Designing a minibinder against an Arcobacteraceae helix-turn-helix regulator

A tryptophan sits in a loop of this binding site, among helices that offer both hydrophobic and charged side chains. It belongs to the target, a helix-turn-helix transcriptional regulator from Arcobacteraceae, shown here as what may be a single domain.

Target sequence: MQVFIYADNLEIISRWEKILNKKYHTNIISNEEDFYLTENSLLIILASIKAGNKEIMVKKLQKNKNLILILDENPSFSKAKIWLNEEVNGYGNAYMQDLFFNSAVETIISGYSWLSPQIAHELFVNISQNKDNFEKQDDIFSNLTSSEITIAKYLKIGYKNIEISHELNISVNTVKKHIKNIYTKLNVSDRLSLLKLFI

The starting binder, a helical protein of 89 residues: MSEEAKKVLDEIKELINYGIDHGLPLYLLEIANSLHGLRKYVEKNIDKDSEDYKKLEELFDKIFEALDKYEDGEISDEELIEELKKIIQ

Predicted starting complex, target first:
């Protein structure tokens, strides 16, 4: 998969290239006019980049089936929420250590969502404590069976498989089967991706 | 242990310890994706015939097995913390 860097800071571009060029062929994008060069690729974007409309930018890249990793010089959950609402594939620190960076890239290329550990934790806390998103839940759950909806609600608030098994009086293996079906129907790969739907 | 393998080991320890400090066990289930990506990095960048590769792969197997047992209710919160600490020791 090709990797493109979209950032307006030469020092950051140089750092990212040095880390990534050991394994990936990286390409630099200087402005949005060059987005036509990207398709089925990973875009690594500096969060502070001065683009026109960030929502429109993200949607244009996603239309070309690109994956998007946002890196922020000063990451925070409030900034992360804005980007996650645009359904980007990852968010983290622009200065993270080489192995964290390579791990994040491999995670996203493999089809998973990636968040830096602190942001992932804050997402879980925020979503599990919010028991009321009825309109958004109805849309997200529209293709689920009633049993799947019940299990998905327990997953959202942090229940373990054994806890769900006890609440529903079914086996843990049955819970796991339902979870796999829920993930398939919602087009998510894991629990973190499920939680991202409720931002 | 090679410098590359040591960096991987240090990152695994950092992820596990962060989970322990901030809300293990629920937090660790949310970072399993980062551990998966790190395992893929090892498979592509560390010599598969090396002792380092074998040690790291065994470490990943133990971690993911412990997380599976915990989610399935076979071990408690405290047992998971103790097992993870032993694994990354």
């Amino acid at each position: 998969m090709q990797v493109f860097i979209y950032a307006d800071n030469l020092e950051i571009i140089s750092r990212w290239e040095k880390i990534l060029n050991k394994k990936y062929h990286t390409n630099i994008i200087s402005n949005e006019e060059d987005f036509y060069l990207t398709e089925n690729s990973l875009l690594i974007i500096l969060a502070s980049i001065k683009a026109g409309n960030k929502e429109i930018m993200v949607k244009k890249l996603q239309k070309n089936k690109n994956l998007i990793l946002i890196l922020d010089e000063n990451p925070s959950f409030s900034k992360a929420k804005i980007w996650l609402n645009e359904e980007v594939n990852g968010y983290g620190n622009a200065y993270m250590q080489d192995l964290f960076f390579n791990s994040a890239v491999e995670t996203i290329i493999s089809g998973y969502s990636w968040l830096s550990p602190q942001i992932a934790h804050e997402l879980f806390v925020n979503i599990s404590q919010n028991k009321d998103n009825f309109e958004k839940q109805d849309d997200i759950f529209s293709n689920l069976t009633s049993s799947e909806i019940t299990i998905a609600k327990y997953l959202k608030i942090g229940y373990k498989n054994i806890e769900i098994s006890h609440e529903l009086n079914i086996s843990v293996n049955t819970v796991k089967k339902h979870i796999k079906n829920i993930y398939t129907k919602l087009n998510v790969s894991d629990r973190l991706s499920l939680l991202k739907l409720f931002i | 242990m090679s410098e590359e393998a040591k960096k991987v080991l240090d990152e695994i320890k950092e992820l596990i310890n962060y989970g322990i400090d901030h809300g293990l066990p629920l937090y660790l289930l949310e970072i399993a994706n980062s551990l998966h990506g790190l395992r893929k990095y090892v498979e592509k960048n560390i010599d598969k015939d090396s002792e380092d590769y074998k040690k790291l792969e065994e470490l990943f197997d133990k971690i993911f097995e412990a997380l599976d047992k915990y989610e399935d209710g076979e071990i408690s919160d405290e047992e998971l913390i103790e097992e993870l600490k032993k694994i990354i020791q």

Every structure and every effect on binding described here is predicted by computation, not measured.

At the start, the binder's first helix touches target Leu99 and Pro117, its second runs past target Ser103, Thr107 and Tyr112, and its third meets target Asn161 and Lys176. Each trial mutates the baseline, meaning the best design so far, and is compared with it.

1. What do Glu11Leu in the first helix and Glu71Asp in the third do to the starting design? The pair scores far above it and becomes the baseline. Glu11 rests on target Leu99, whereas leucine also reaches target Phe100, a sensible match for two hydrophobic residues. Asp71 keeps the backbone hydrogen bonds to target Asn161 and Ile162, adding further hydrogen bonding to Asn161 and a salt bridge to target Arg191. The shorter acid seems to place its charge better, though either mutation could drive the gain.

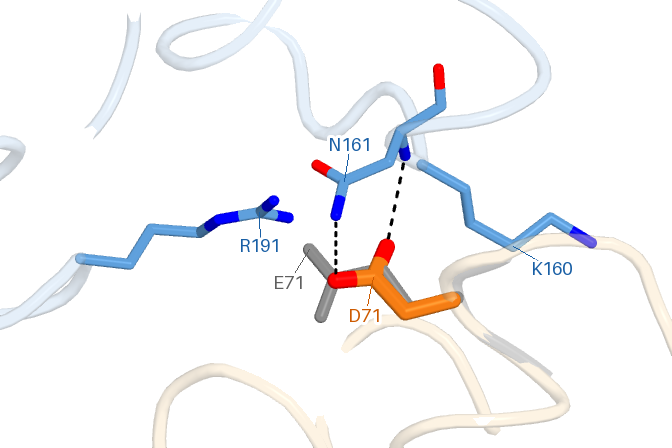
Glu71Asp beside target Lys160, Asn161 and Arg191, with the old side chain gray, the new one orange and target residues blue. The close-ups each come from a single predicted structure, whose polar contacts are dashed; some don't hold up in repeat predictions, and the text doesn't count them.

2. How does the binder fare with Tyr70Ile in the third helix and Asp77Leu in the fourth? It scores far below the baseline, so neither stays. Tyr70 lies against target Lys160, which isoleucine only grazes. Asp77 brushes the same lysine, and leucine makes no lasting contact. An aromatic ring and a nearby negative charge probably suit lysine's long, positive side chain better than aliphatic groups do.

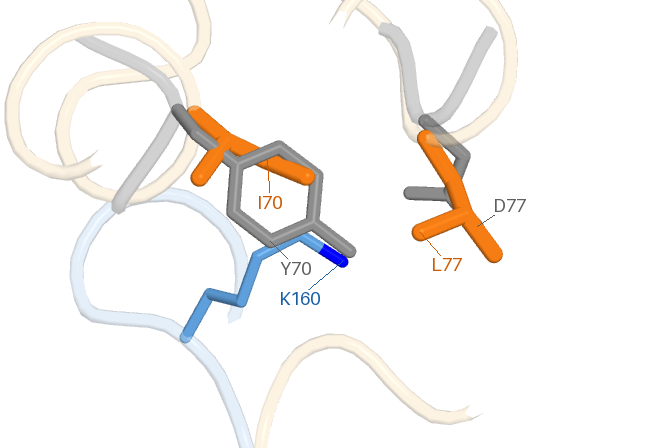
Tyr70Ile and Asp77Leu with target Lys160.

3. What follows from Asn33His and Tyr41Asp, both in the second helix? They are predicted to be strongly deleterious and are dropped. In the baseline, Asn33 hydrogen-bonds to target Asp190 and the backbone of target Ser113, while Tyr41 leans on target Lys23, Leu99 and Asn102. The mutant cannot be placed reliably on the target, so its contacts are unknown. A disturbed polar network, the missing ring or both could be responsible.

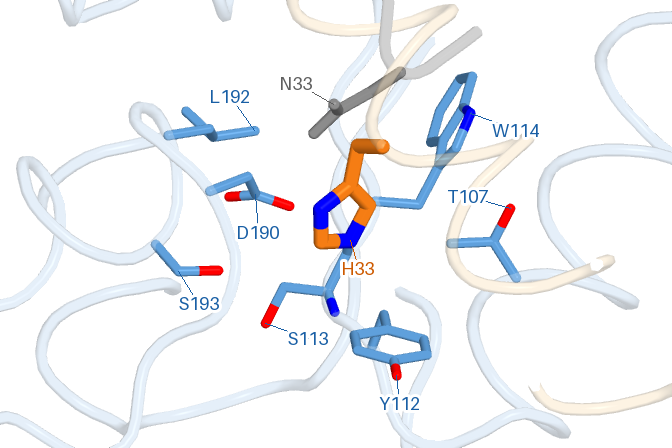
Asn33His among target Thr107, Tyr112, Ser113, Trp114 and Asp190.

4. What about Leu15Phe in the first helix with Ser34Phe in the second? This design falls far below the baseline and is discarded. Position 15 keeps target Phe100 and gains target Pro117, which binder Tyr18 loses. Position 34 trades hydrogen bonds with target Ser103 and Trp114 for packing against Phe100 and Trp114. The rings may crowd the interface, or their packing may not repay the lost bonds.

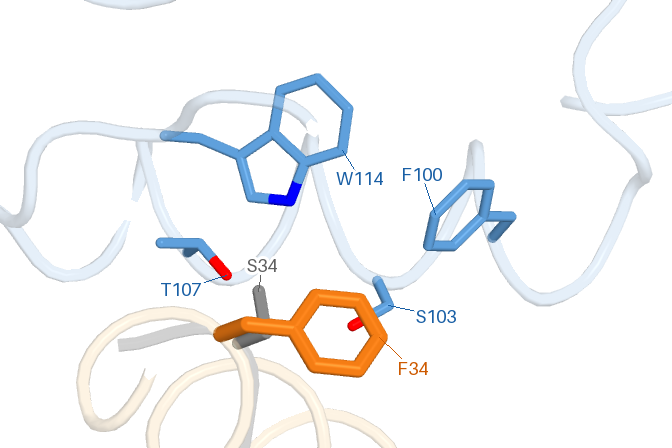
Ser34Phe with target Phe100, Ser103, Thr107 and Trp114.

5. Near the start of the first helix, what is the effect of Glu4Gln and Val8Tyr? The prediction is strongly deleterious, and the baseline stands. Uncharged glutamine gives up Glu4's salt bridge to target Lys23, while tyrosine touches target Leu99 just as valine does. Some contacts appear elsewhere, but binder Ser34 loses its bond to target Ser103 and binder Leu38 leaves Leu99. Both the missing charge and the added bulk are plausible causes.

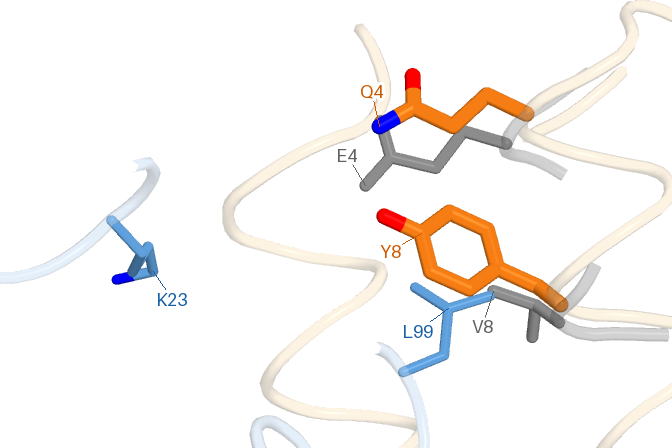
Val8Tyr and Glu4Gln near target Lys23 and Leu99.

6. Where do Leu29Ile and Asn33Arg, in the second helix, leave the design? It scores far below the baseline, and both are rejected. Leu29 ordinarily nestles against target Phe124, Arg191 and Leu195, but this mutant yields no trustworthy model of the complex. Histidine and arginine at position 33 now share that result, suggesting that the compact asparagine fits closely, although neither is tested alone.

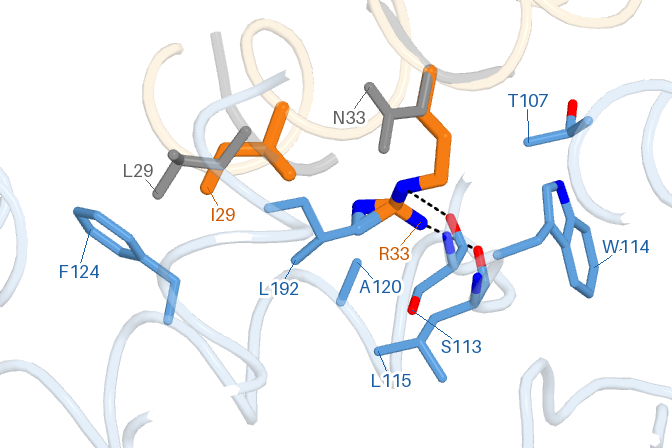
Asn33Arg and Leu29Ile with target Thr107, Ser113, Trp114 and Phe124.

7. Do Glu4Leu in the first helix and Leu38Met in the second help or hurt? Together they are predicted to be deleterious and are not kept. The salt bridge to target Lys23 disappears again, and binder Tyr41 and Asn45 also let go of that lysine. Methionine stays against target Ser103, but loses the backbone hydrogen bond to it and shifts from target Leu99 to Phe100. Both uncharged replacements of Glu4 accompany a decline, which hints that its charge matters.

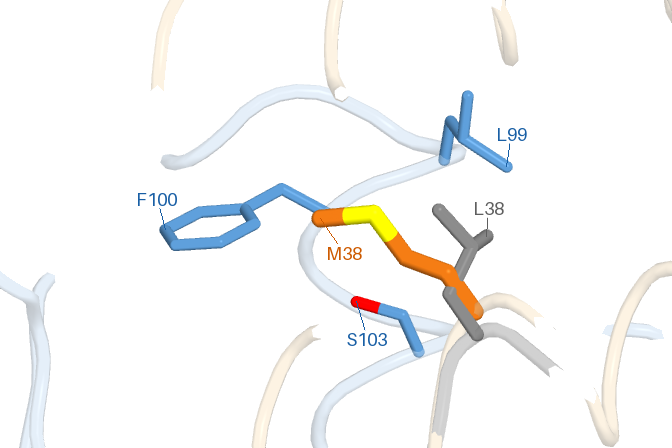
Leu38Met beside target Leu99, Phe100 and Ser103.

8. What happens when Pro25Arg and Lys40Arg enter the second helix? The design scores above the baseline and replaces it. Pro25 has no stable partner, but arginine reaches the backbone of target Gly158 with a hydrogen bond and forms a salt bridge with target Glu163. Arg40 settles against target Glu106, which lysine only skims. Long, positive side chains seem to suit these acidic spots, though their separate shares are unknown.

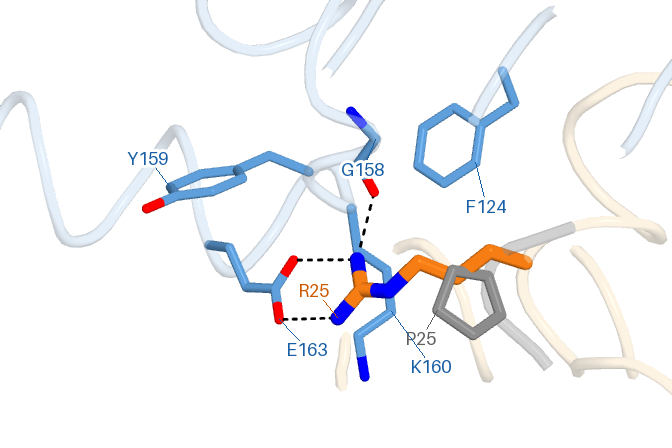
Pro25Arg with target Gly158, Tyr159, Lys160 and Glu163.

9. How do Asp71His and Asp72Trp, neighbours in the third helix, compare? They score far below the baseline, so the aspartates remain. Histidine still hydrogen-bonds to target Asn161, but loses the backbone pairing with target Asn161 and Ile162 and the salt bridge to target Arg191. Tryptophan lies on target Val172 and Lys176 without Asp72's salt bridge to that lysine or its bond to Asn161. This positively charged patch appears to prefer acids.

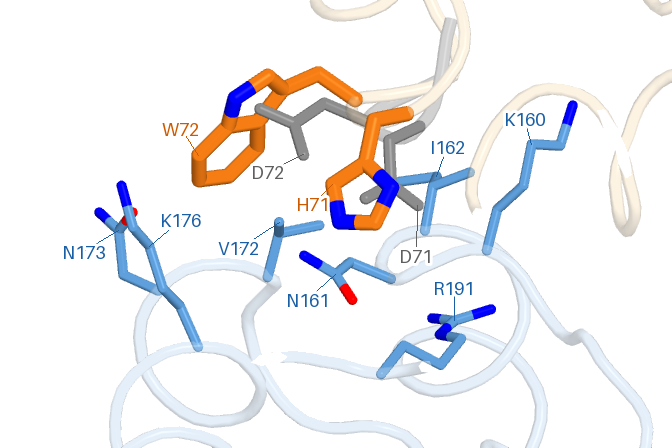
Asp71His and Asp72Trp among target Asn161, Ile162, Val172, Lys176 and Arg191.

10. What comes of Leu11Val in the first helix and Arg40Met in the second? The combination is predicted to be neutral, and the baseline is unchanged. Valine touches target Leu99 and Phe100 as leucine does, and methionine takes over arginine's packing on target Glu106. This suggests that position 11 accepts a smaller hydrophobic residue, and that reach may matter more than charge at position 40.

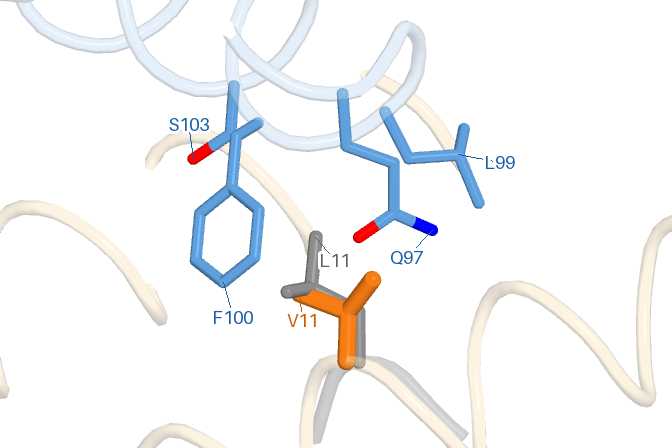
Leu11Val near target Gln97, Leu99, Phe100 and Ser103.

11. Which way do His22Tyr in the first helix and Asp68Glu in the third move the design? They are predicted to be beneficial, and both join the baseline. Histidine hardly meets target His121, whereas tyrosine rests against it and target Gln118. Glutamate, one carbon longer than aspartate, turns a position with no steady contact into a salt bridge with target Lys176. Extra reach may help in either place.

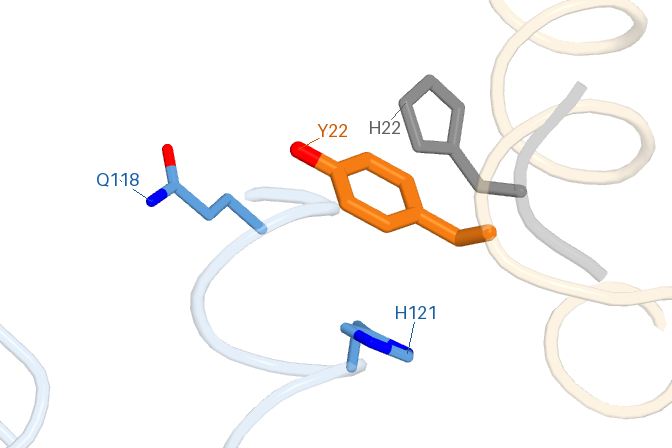
His22Tyr with target Gln118 and His121.

12. What if Gly37Tyr in the second helix is paired with Tyr70Phe in the third? The result scores far below the baseline and is set aside. No dependable arrangement of the complex emerges. Gly37 lies close to target Ser103, Glu106 and Thr107, so a large ring may have no room there. Position 70, beside target Lys160, loses only a hydroxyl, but its part cannot be excluded.

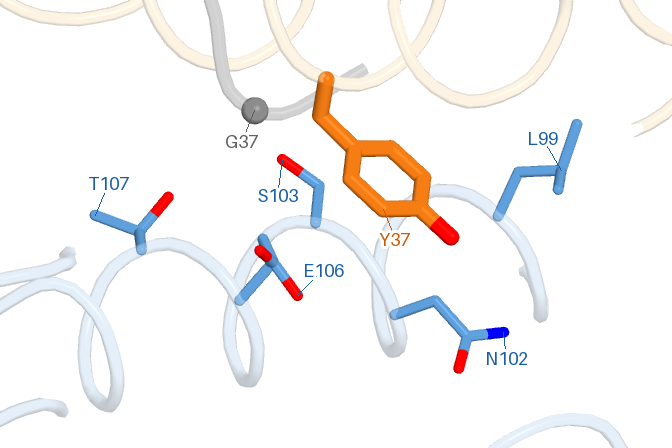
Gly37Tyr beside target Asn102, Ser103, Glu106 and Thr107.

13. How does the design respond to Glu30Phe and His36Phe in the second helix? It scores below the baseline, and neither is carried forward. Glu30 hydrogen-bonds to target Trp114, the loop tryptophan, while lying against target Leu115, Ala120 and Leu192. Phenylalanine gains target Phe124 and Leu195 but gives up Leu115 and that bond. Phe36 keeps target Tyr112 and adds Ser110. Even in hydrophobic surroundings, a polar bond may be worth more than added packing.

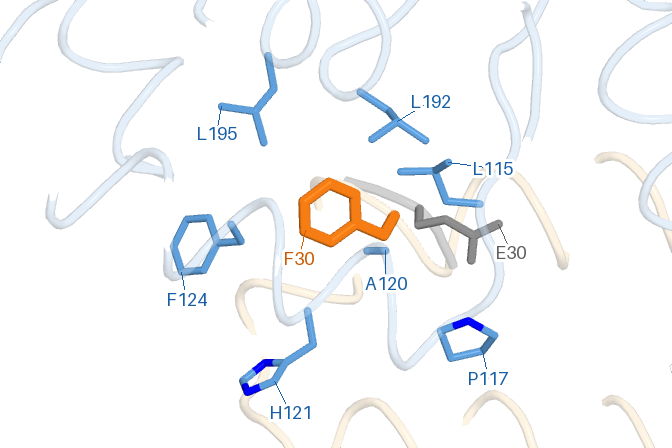
Glu30Phe among target Leu115, Ala120, Phe124, Leu192 and Leu195.

14. And how does Glu30Phe do alongside Leu38Tyr, in the same helix? This pairing is predicted to be strongly deleterious, and the baseline holds. Phe30 now touches target Pro117 and Ala120, again without the bond to target Trp114. Tyr38, like methionine earlier, swaps target Leu99 for Phe100 and loses the backbone bond to target Ser103. Binder Glu4 also loses its salt bridge, so the bulkier residues may be shifting the interface.

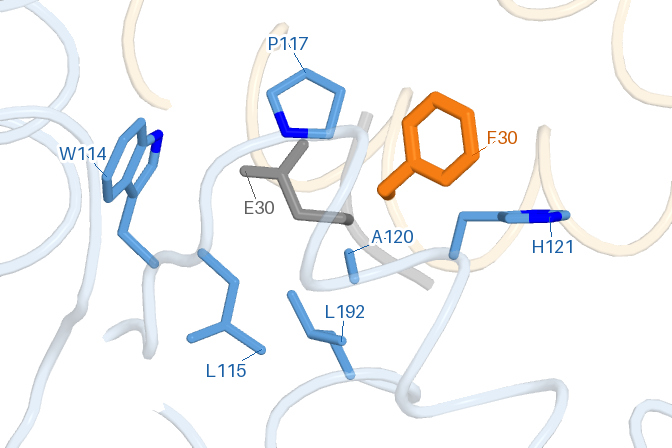
Glu30Phe with target Trp114, Pro117 and Ala120.

15. What do Glu30Met and Gly37Thr, also in the second helix, bring? They score far below the baseline and are not adopted. The binder's placement is too uncertain to read contacts from. Methionine is a poor substitute for glutamate as a hydrogen-bond partner of target Trp114, and branched threonine may crowd the space at glycine. Both ideas fit the earlier variants, but neither is isolated.

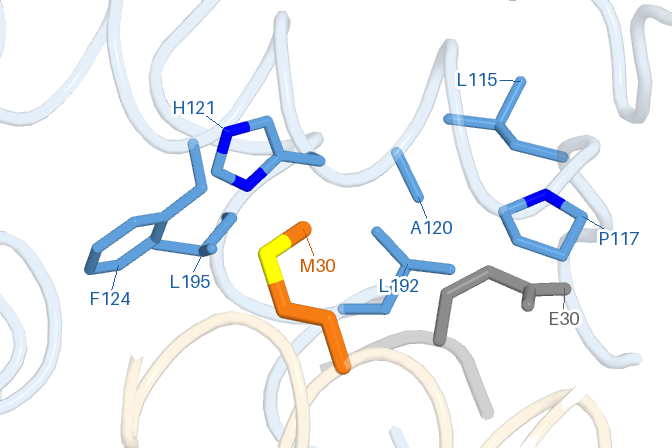
Glu30Met near target Leu115, Ala120, Phe124 and Leu192.

The best design is the one from trial 11, which scores far above the start and carries Glu11Leu, His22Tyr, Pro25Arg, Lys40Arg, Asp68Glu and Glu71Asp.

Final sequence: MSEEAKKVLDLIKELINYGIDYGLRLYLLEIANSLHGLRRYVEKNIDKDSEDYKKLEELFDKIFEALEKYDDGEISDEELIEELKKIIQ

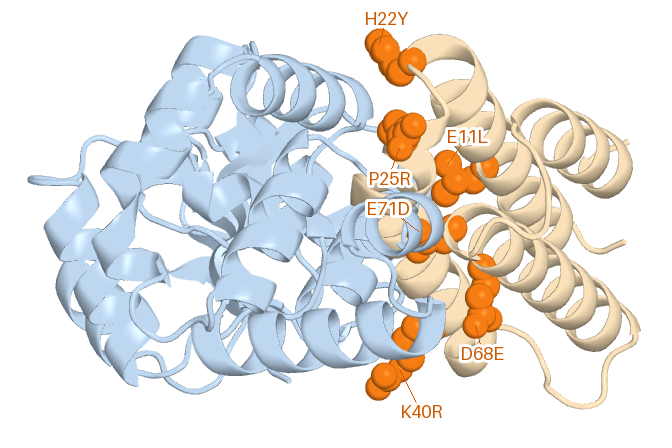
The whole final complex, with the target pale blue, the binder pale orange and side chains that differ from the start as orange spheres.

What does this target want from a binder? Because the mutations come in pairs, each preference is an inference. Along the binder's second helix, the predictions favor a polar centre: Glu30 and Ser34 bonding to target Trp114, and Asn33 to target Ser113 and Asp190. Around it they favor leucines at binder positions 29 and 38, glycine at 37 and tyrosines at 22, 41 and 70, with leucine or valine at 11 against target Leu99 and Phe100.

Farther out, the predictions favor complementary charges of suitable length: binder Glu4 for target Lys23, Arg25 for target Glu163, Glu68 and Asp72 for target Lys176, and Asp71 for target Arg191. They disfavor removing salt bridges, adding bulk at binder positions 33, 37 and 38, and exchanging the hydrogen bonds to the target's tryptophan for hydrophobic packing.